# Designing a minibinder against a YCII-related protein

The target is a YCII-related domain-containing protein from Actinomycetes bacterium.

Target sequence: MNRTLDEGEAAATMPRFACFLRPPTSDPRPVSAEVLAAHTAYLHQLLADGRLVAAGLLDDPREGLMVFDAVDLEHARAIAAADPAVADGGRQAIVRQWNVEIERSRETTSPT

Starting binder sequence: SEEEKEELKLLKIIFRILDRLFKIVQKAERRIAKKAEKNGGKLSKDDKKILKSLAIIKKILTALQAYFTKKYRKIAAKESQ

All complexes and binding outcomes described here were computed, not measured.

## Trial 1

The binder's first helix received I to K at position 24 and K to R at position 34, and its second helix T to Q at position 62. Only T62 had a steady contact, with target Q45.

The modelled interface improved greatly, making this variant the incumbent, the design to beat. Q62 still lay against target Q45, and neither other residue gained a lasting partner, so the contacts do not explain the gain.

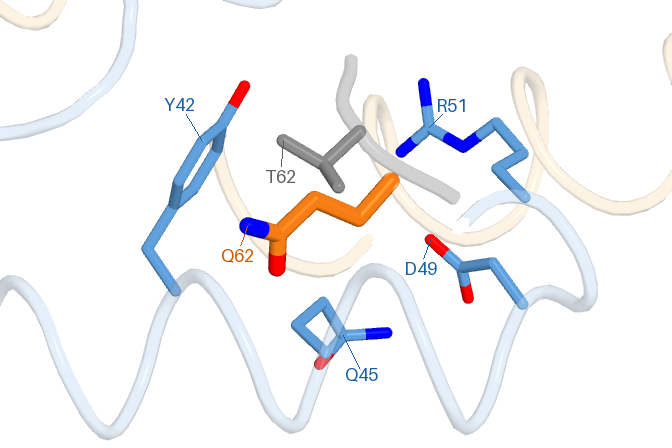
T to Q at position 62 near target Q45, D49 and R51, with the old side chain gray, the new one orange and target residues blue. These views use one predicted model apiece and draw its polar contacts as dashes; only those that persist from model to model count as bonds in the text.

## Trial 2

Three substitutions fell in the first helix: F to M at position 15, D to A at position 19 and K to A at position 23. F15 had rested on target V71 and H75, and D19 on target A78; K23 had no regular partner.

Computed binding went up sharply, and all three were carried forward. The binder shifted, with M15 and A19 keeping their predecessors' contacts, A23 reaching target A81 and A82, and binder R20 pairing with target E74. Small, uncharged side chains may let the helix settle against the target's alanines.

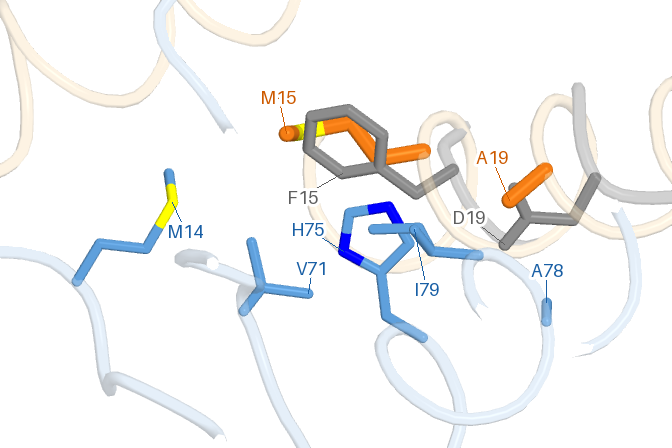
F to M at position 15 and D to A at position 19, with target V71, H75 and A78.

## Trial 3

Next came R to E at position 30 in the first helix, with Q to M at position 65 and R to P at position 73 in the second. R30 had formed salt bridges with target E34 and D88, and Q65 a hydrogen bond with target R51. R73 had engaged target M14, D69 and the G50 backbone.

The set was predicted to be strongly deleterious and was discarded. No reliable binding arrangement emerged. Glutamate facing acids and proline disrupting a helix are both plausible causes.

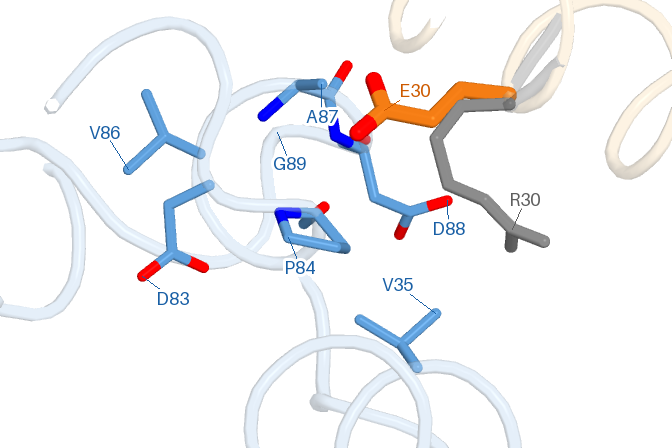
R to E at position 30, overlaid on the earlier pose near target A87 and D88.

## Trial 4

This trial combined K to F at position 12, A to Q at position 19 and, in the second helix, Y to I at position 72. K12 had touched target V71, A19 target A78, and Y72 target M14 and V71.

The variant was a far poorer predicted binder and could not be placed with confidence, so the incumbent stayed. Glutamine may have crowded target A78, or isoleucine may have lacked tyrosine's reach.

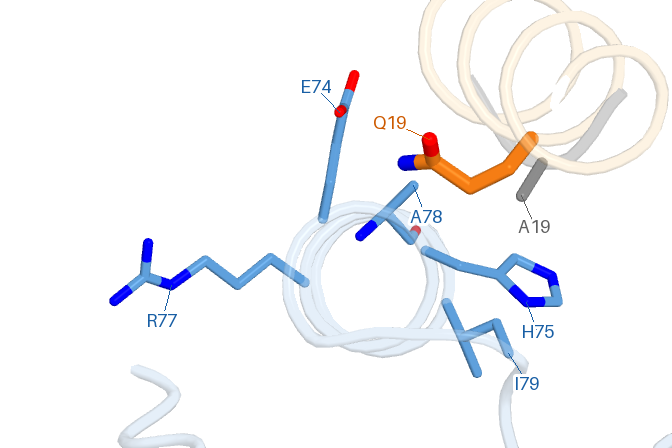
A to Q at position 19, overlaid on the earlier pose beside target H75 and A78.

## Trial 5

The first helix took R to G at position 20, A to L at position 23 and E to K at position 37. R20 had paired with target E74, A23 had sat against target A81 and A82, and E37 had lain near the like-charged target E34.

The modelled interface deteriorated badly, and nothing was kept. G20 and K37 had no steady partners. L23 added target A78, but binder R30 and R34 each lost a contact with target D88. Leucine may have wedged the helix outward, while glycine gave up a salt bridge and tends to destabilize helices.

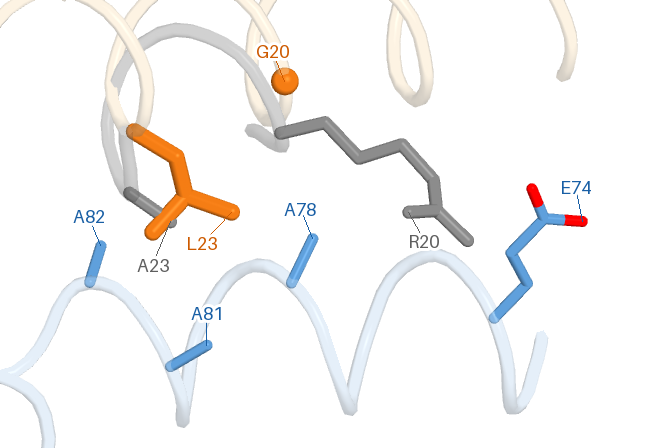
A to L at position 23 and R to G at position 20, with target E74, A78, A81 and A82.

## Trial 6

The substitutions were R to S at position 16, A to F at position 19 and, in the second helix, A to I at position 77. R16 had bridged target D72 and E74 and touched H75. A19 had faced target A78, while A77 had no steady contact.

Computed binding fell steeply, leaving the incumbent in place. The binder's placement became uncertain, perhaps because serine cannot form salt bridges and phenylalanine needs much more room than alanine.

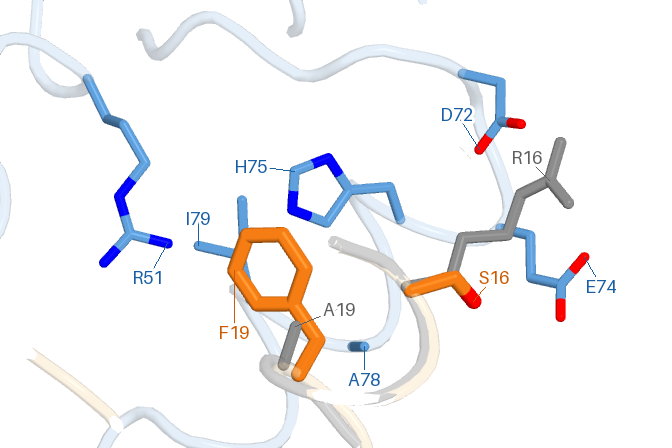
A to F at position 19 and R to S at position 16, overlaid on the earlier pose near target D72, E74 and A78.

## Trial 7

Three polar residues became hydrophobic: Q to L at position 26, R to V at position 30 and R to L at position 73. Q26, in the first helix, had hydrogen-bonded to the backbone of target A82. R30 had paired with target E34 and D88, and R73 with target D69.

This was a poorer predicted binder and was set aside. L26 met target P84, V30 target A87 and D88, and L73 target M14. Packing apparently did not make up for the lost salt bridges and hydrogen bonds.

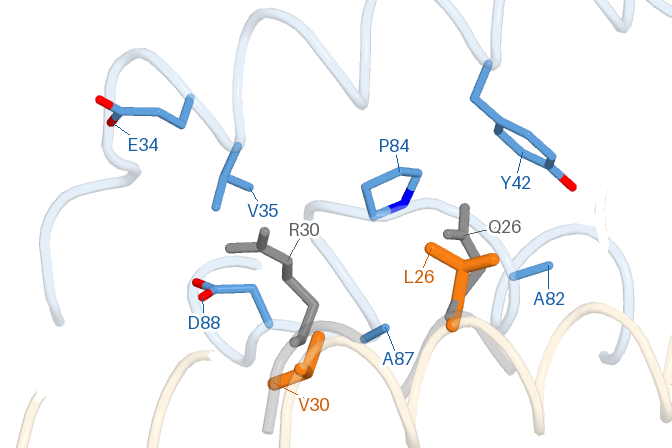
R to V at position 30 and Q to L at position 26, with target P84, A87 and D88.

## Trial 8

This variant carried M to I at position 15, R to K at position 30 and Q to E at position 62. M15 had contacted target V71 and H75, R30 target E34, A87 and D88, and Q62 target Q45.

The combination was predicted to be highly deleterious and was dropped. I15 kept the same partners, and E62 paired with target R51 but approached the acidic D49. K30 only grazed target A87, with no salt bridges, suggesting that charge alone cannot replace arginine's longer, forked side chain.

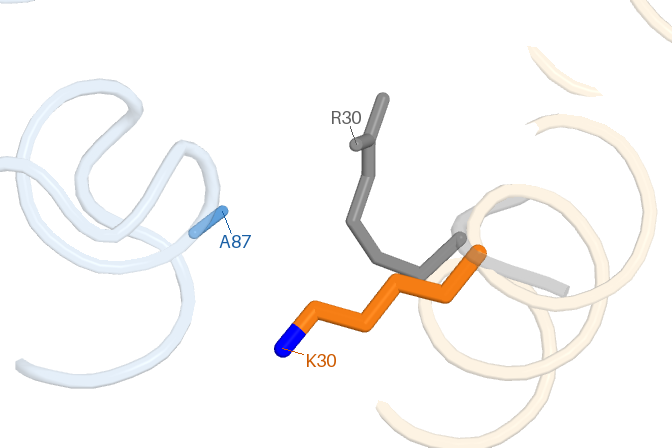
R to K at position 30 near target A87, with the old binder overlaid on the new pose.

## Trial 9

Here the substitutions were R to E at position 16, R to F at position 30 and A to Y at position 77. R16 had bridged target D72 and E74, and R30 target E34 and D88; A77 had no regular partner.

Computed binding went down, and the incumbent remained. E16 faced like charges, and Y77 made no steady contact. F30 spread over target V35, P84, A87 and D88, which may have partly offset the lost charge pairing.

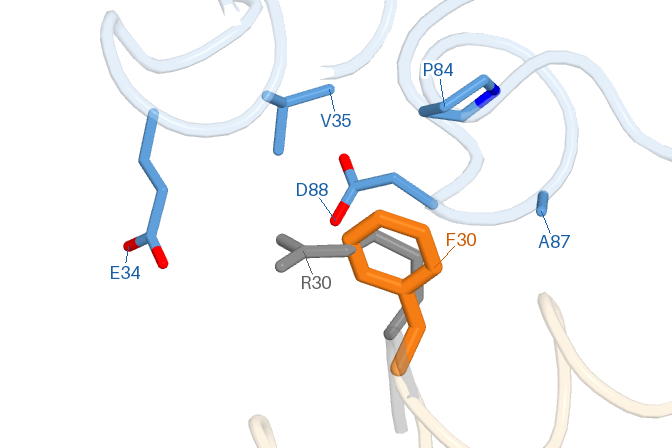
R to F at position 30, with target V35, P84, A87 and D88.

## Trial 10

The first helix received M to Y at position 15, A to D at position 19 and R to E at position 34. M15 had touched target V71 and H75, and A19 target A78. In the incumbent, R34 held target D88 through a salt bridge and a backbone hydrogen bond, despite lying near target R29.

The modelled interface deteriorated severely, so the variant was rejected. Y15 and D19 retained their neighbors, but E34 disengaged and the binder shifted, separating its R20 from target E74. Restoring an aromatic at 15 and aspartate at 19 may have undone the fit reached in trial 2.

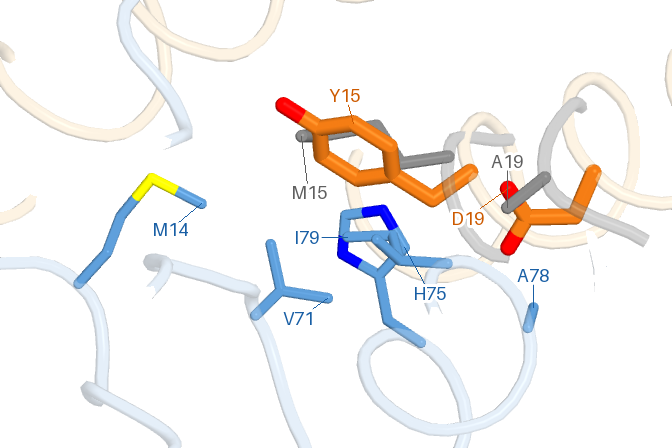
M to Y at position 15 and A to D at position 19, with target V71, H75 and A78.

## Trial 11

K to V at position 12 and R to E at position 16 accompanied A to T at position 76 in the second helix. K12 had leaned on target V71, R16 had paired with target D72 and E74, and A76 had no consistent contact.

A much poorer predicted binder resulted, with no dependable pose, and it was not kept. Repulsion at 16 probably contributed, but the same glutamate accompanied a milder loss in trial 9, so the other substitutions likely mattered too.

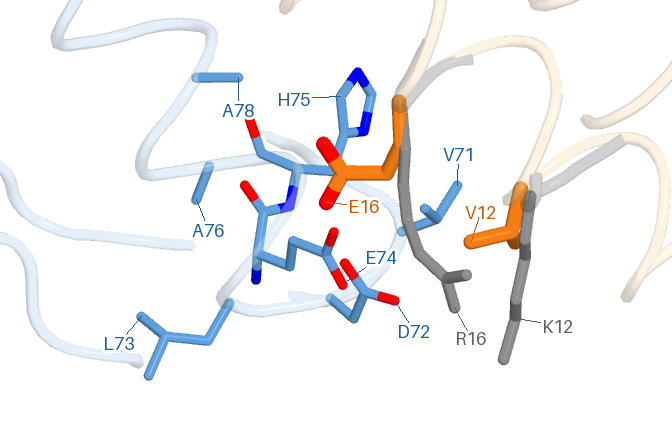
R to E at position 16 and K to V at position 12, overlaid on the earlier pose near target V71, D72 and E74.

## Trial 12

This trial tested R to D at position 20, A to W at position 23 and A to Y at position 76. R20 had bridged to target E74 and A23 had met target A81 and A82, while A76 had no steady partner.

Computed binding dropped a long way, and the incumbent stood. Y76 reached target T13, M14 and P15, and W23 kept alanine's partners, but D20 only brushed target A78. The lost salt bridge and tryptophan's bulk probably outweighed any added packing.

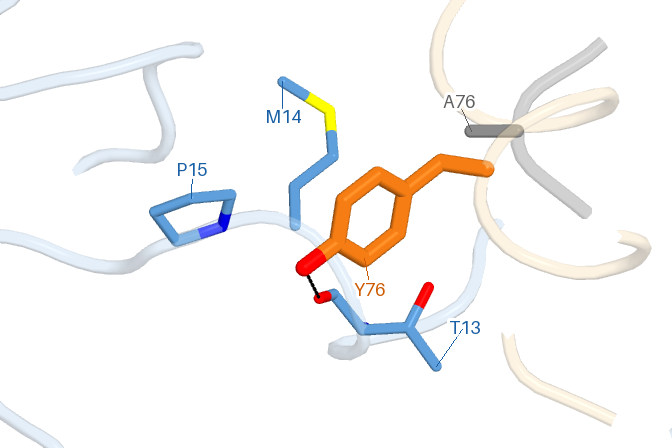
A to Y at position 76, with target T13, M14 and P15.

## Trial 13

The variant combined R to T at position 16, A to L at position 23 and Y to A at position 72. R16 had engaged target D72, E74 and H75, A23 target A81 and A82, and Y72 target M14 and V71.

Together they were predicted to be very deleterious, and none was retained. T16 touched only target E74, L23 only target A81, and A72 hardly reached target M14. As in trial 5, binder R30 and R34 lost contacts with target D88, hinting again that leucine at 23 displaces the helix.

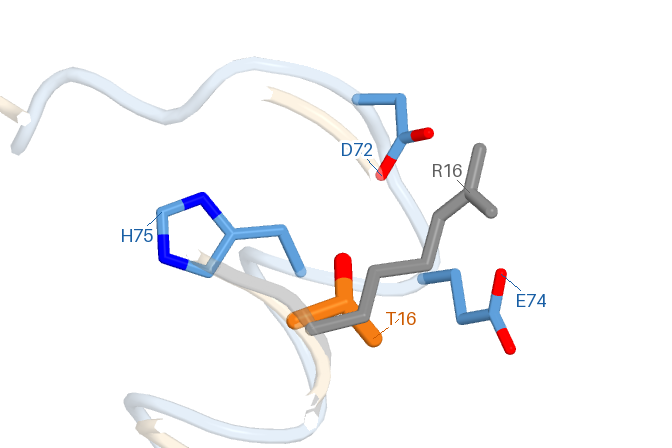
R to T at position 16, with target D72, E74 and H75.

## Trial 14

The first helix took R to K at position 20, F to E at position 22 and Q to V at position 26. R20 had paired with target E74, F22 had rested on target Y42 and A82, and Q26 had hydrogen-bonded to the target's A82 backbone.

The modelled interface improved, and this variant became the incumbent. K20 preserved the salt bridge and also packed against target E74, while E22 kept only target A82. V26 fitted against target A82, P84 and A87. That compact nonpolar contact may explain the gain, although no substitution was tested alone.

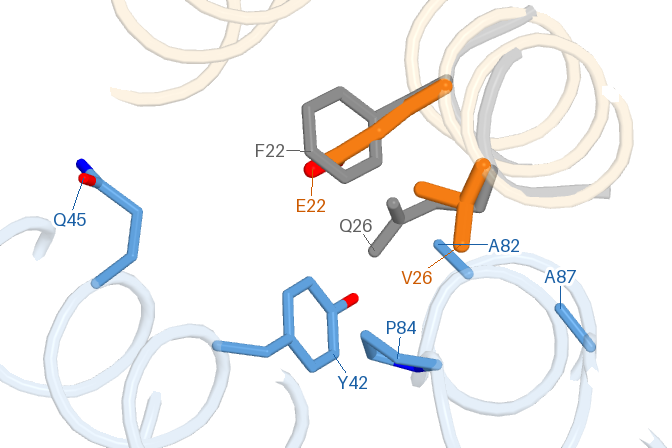
Q to V at position 26 and F to E at position 22, with target Y42, A82, P84 and A87.

## Trial 15

A to K at position 33, in the first helix, came with E to I at position 79 and S to A at position 80, in the second. A33 had skimmed target E34, and the others had no steady contacts.

The set was predicted to be neutral, so the incumbent was retained. K33 formed a salt bridge with target E34, A80 touched target A12, and I79 found no partner. Such peripheral contacts may be too exposed to add much.

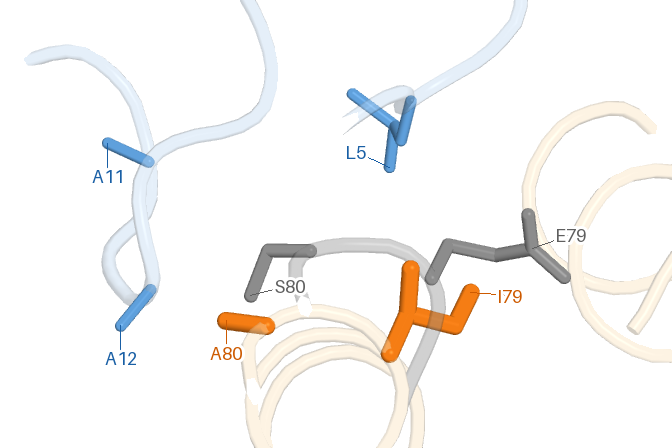
S to A at position 80 and E to I at position 79, with target L5, A11 and A12.

## Trial 16

The substitutions were R to N at position 16, R to Q at position 30 and R to Y at position 73. R16 had bridged target D72 and E74, R30 target E34 and D88, and R73 target D69.

Computed binding went down drastically, and the variant was discarded. No trustworthy pose was found, probably because neutral side chains could not hold these acidic sites.

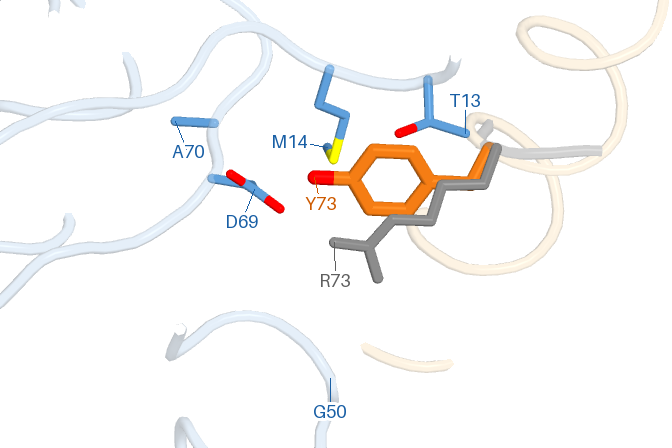
R to Y at position 73, overlaid on the earlier pose near target M14, G50 and D69.

## What the predictions favor

The best design came from trial 14 and included the substitutions of trials 1 and 2. It was a far better predicted binder than the starting design.

Final binder sequence: SEEEKEELKLLKIIMRILAKLEAKVVKAERRIARKAEKNGGKLSKDDKKILKSLAIIKKILQALQAYFTKKYRKIAAKESQ

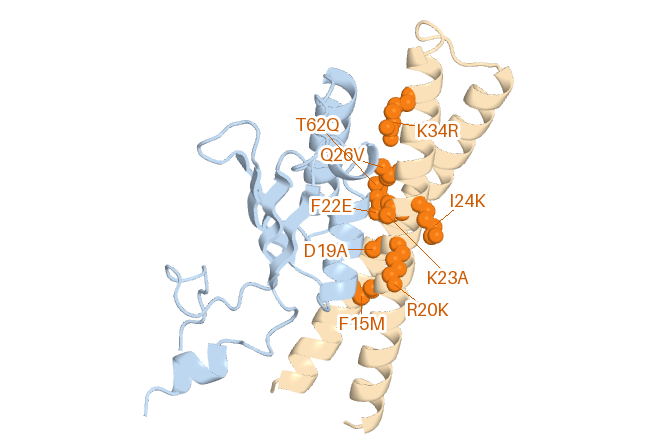
The whole final complex, with the target pale blue, the binder pale orange and side chains that differ from the start as orange spheres.

Because substitutions always came in groups, preferences at single positions are inferences. The predictions favor positive binder side chains facing the target's acids: R16 at D72 and E74, lysine or arginine at 20 beside E74, R30 at E34 and D88, R34 at D88, and R73 at D69.

Between these charges, they favor close packing, with binder A19 on target A78, A23 on target A81 and A82, and V26 on target A82, P84 and A87. Binder K12, M15 and Y72 surround target V71, while Q62 and Q65 meet target Q45 and R51.

The modelled results argue against removing or reversing those positive charges, using even lysine at 30, enlarging the alanines at 19 and 23, or shrinking Y72. Extra contacts at the edge of the site brought no predicted gain in the combinations tried.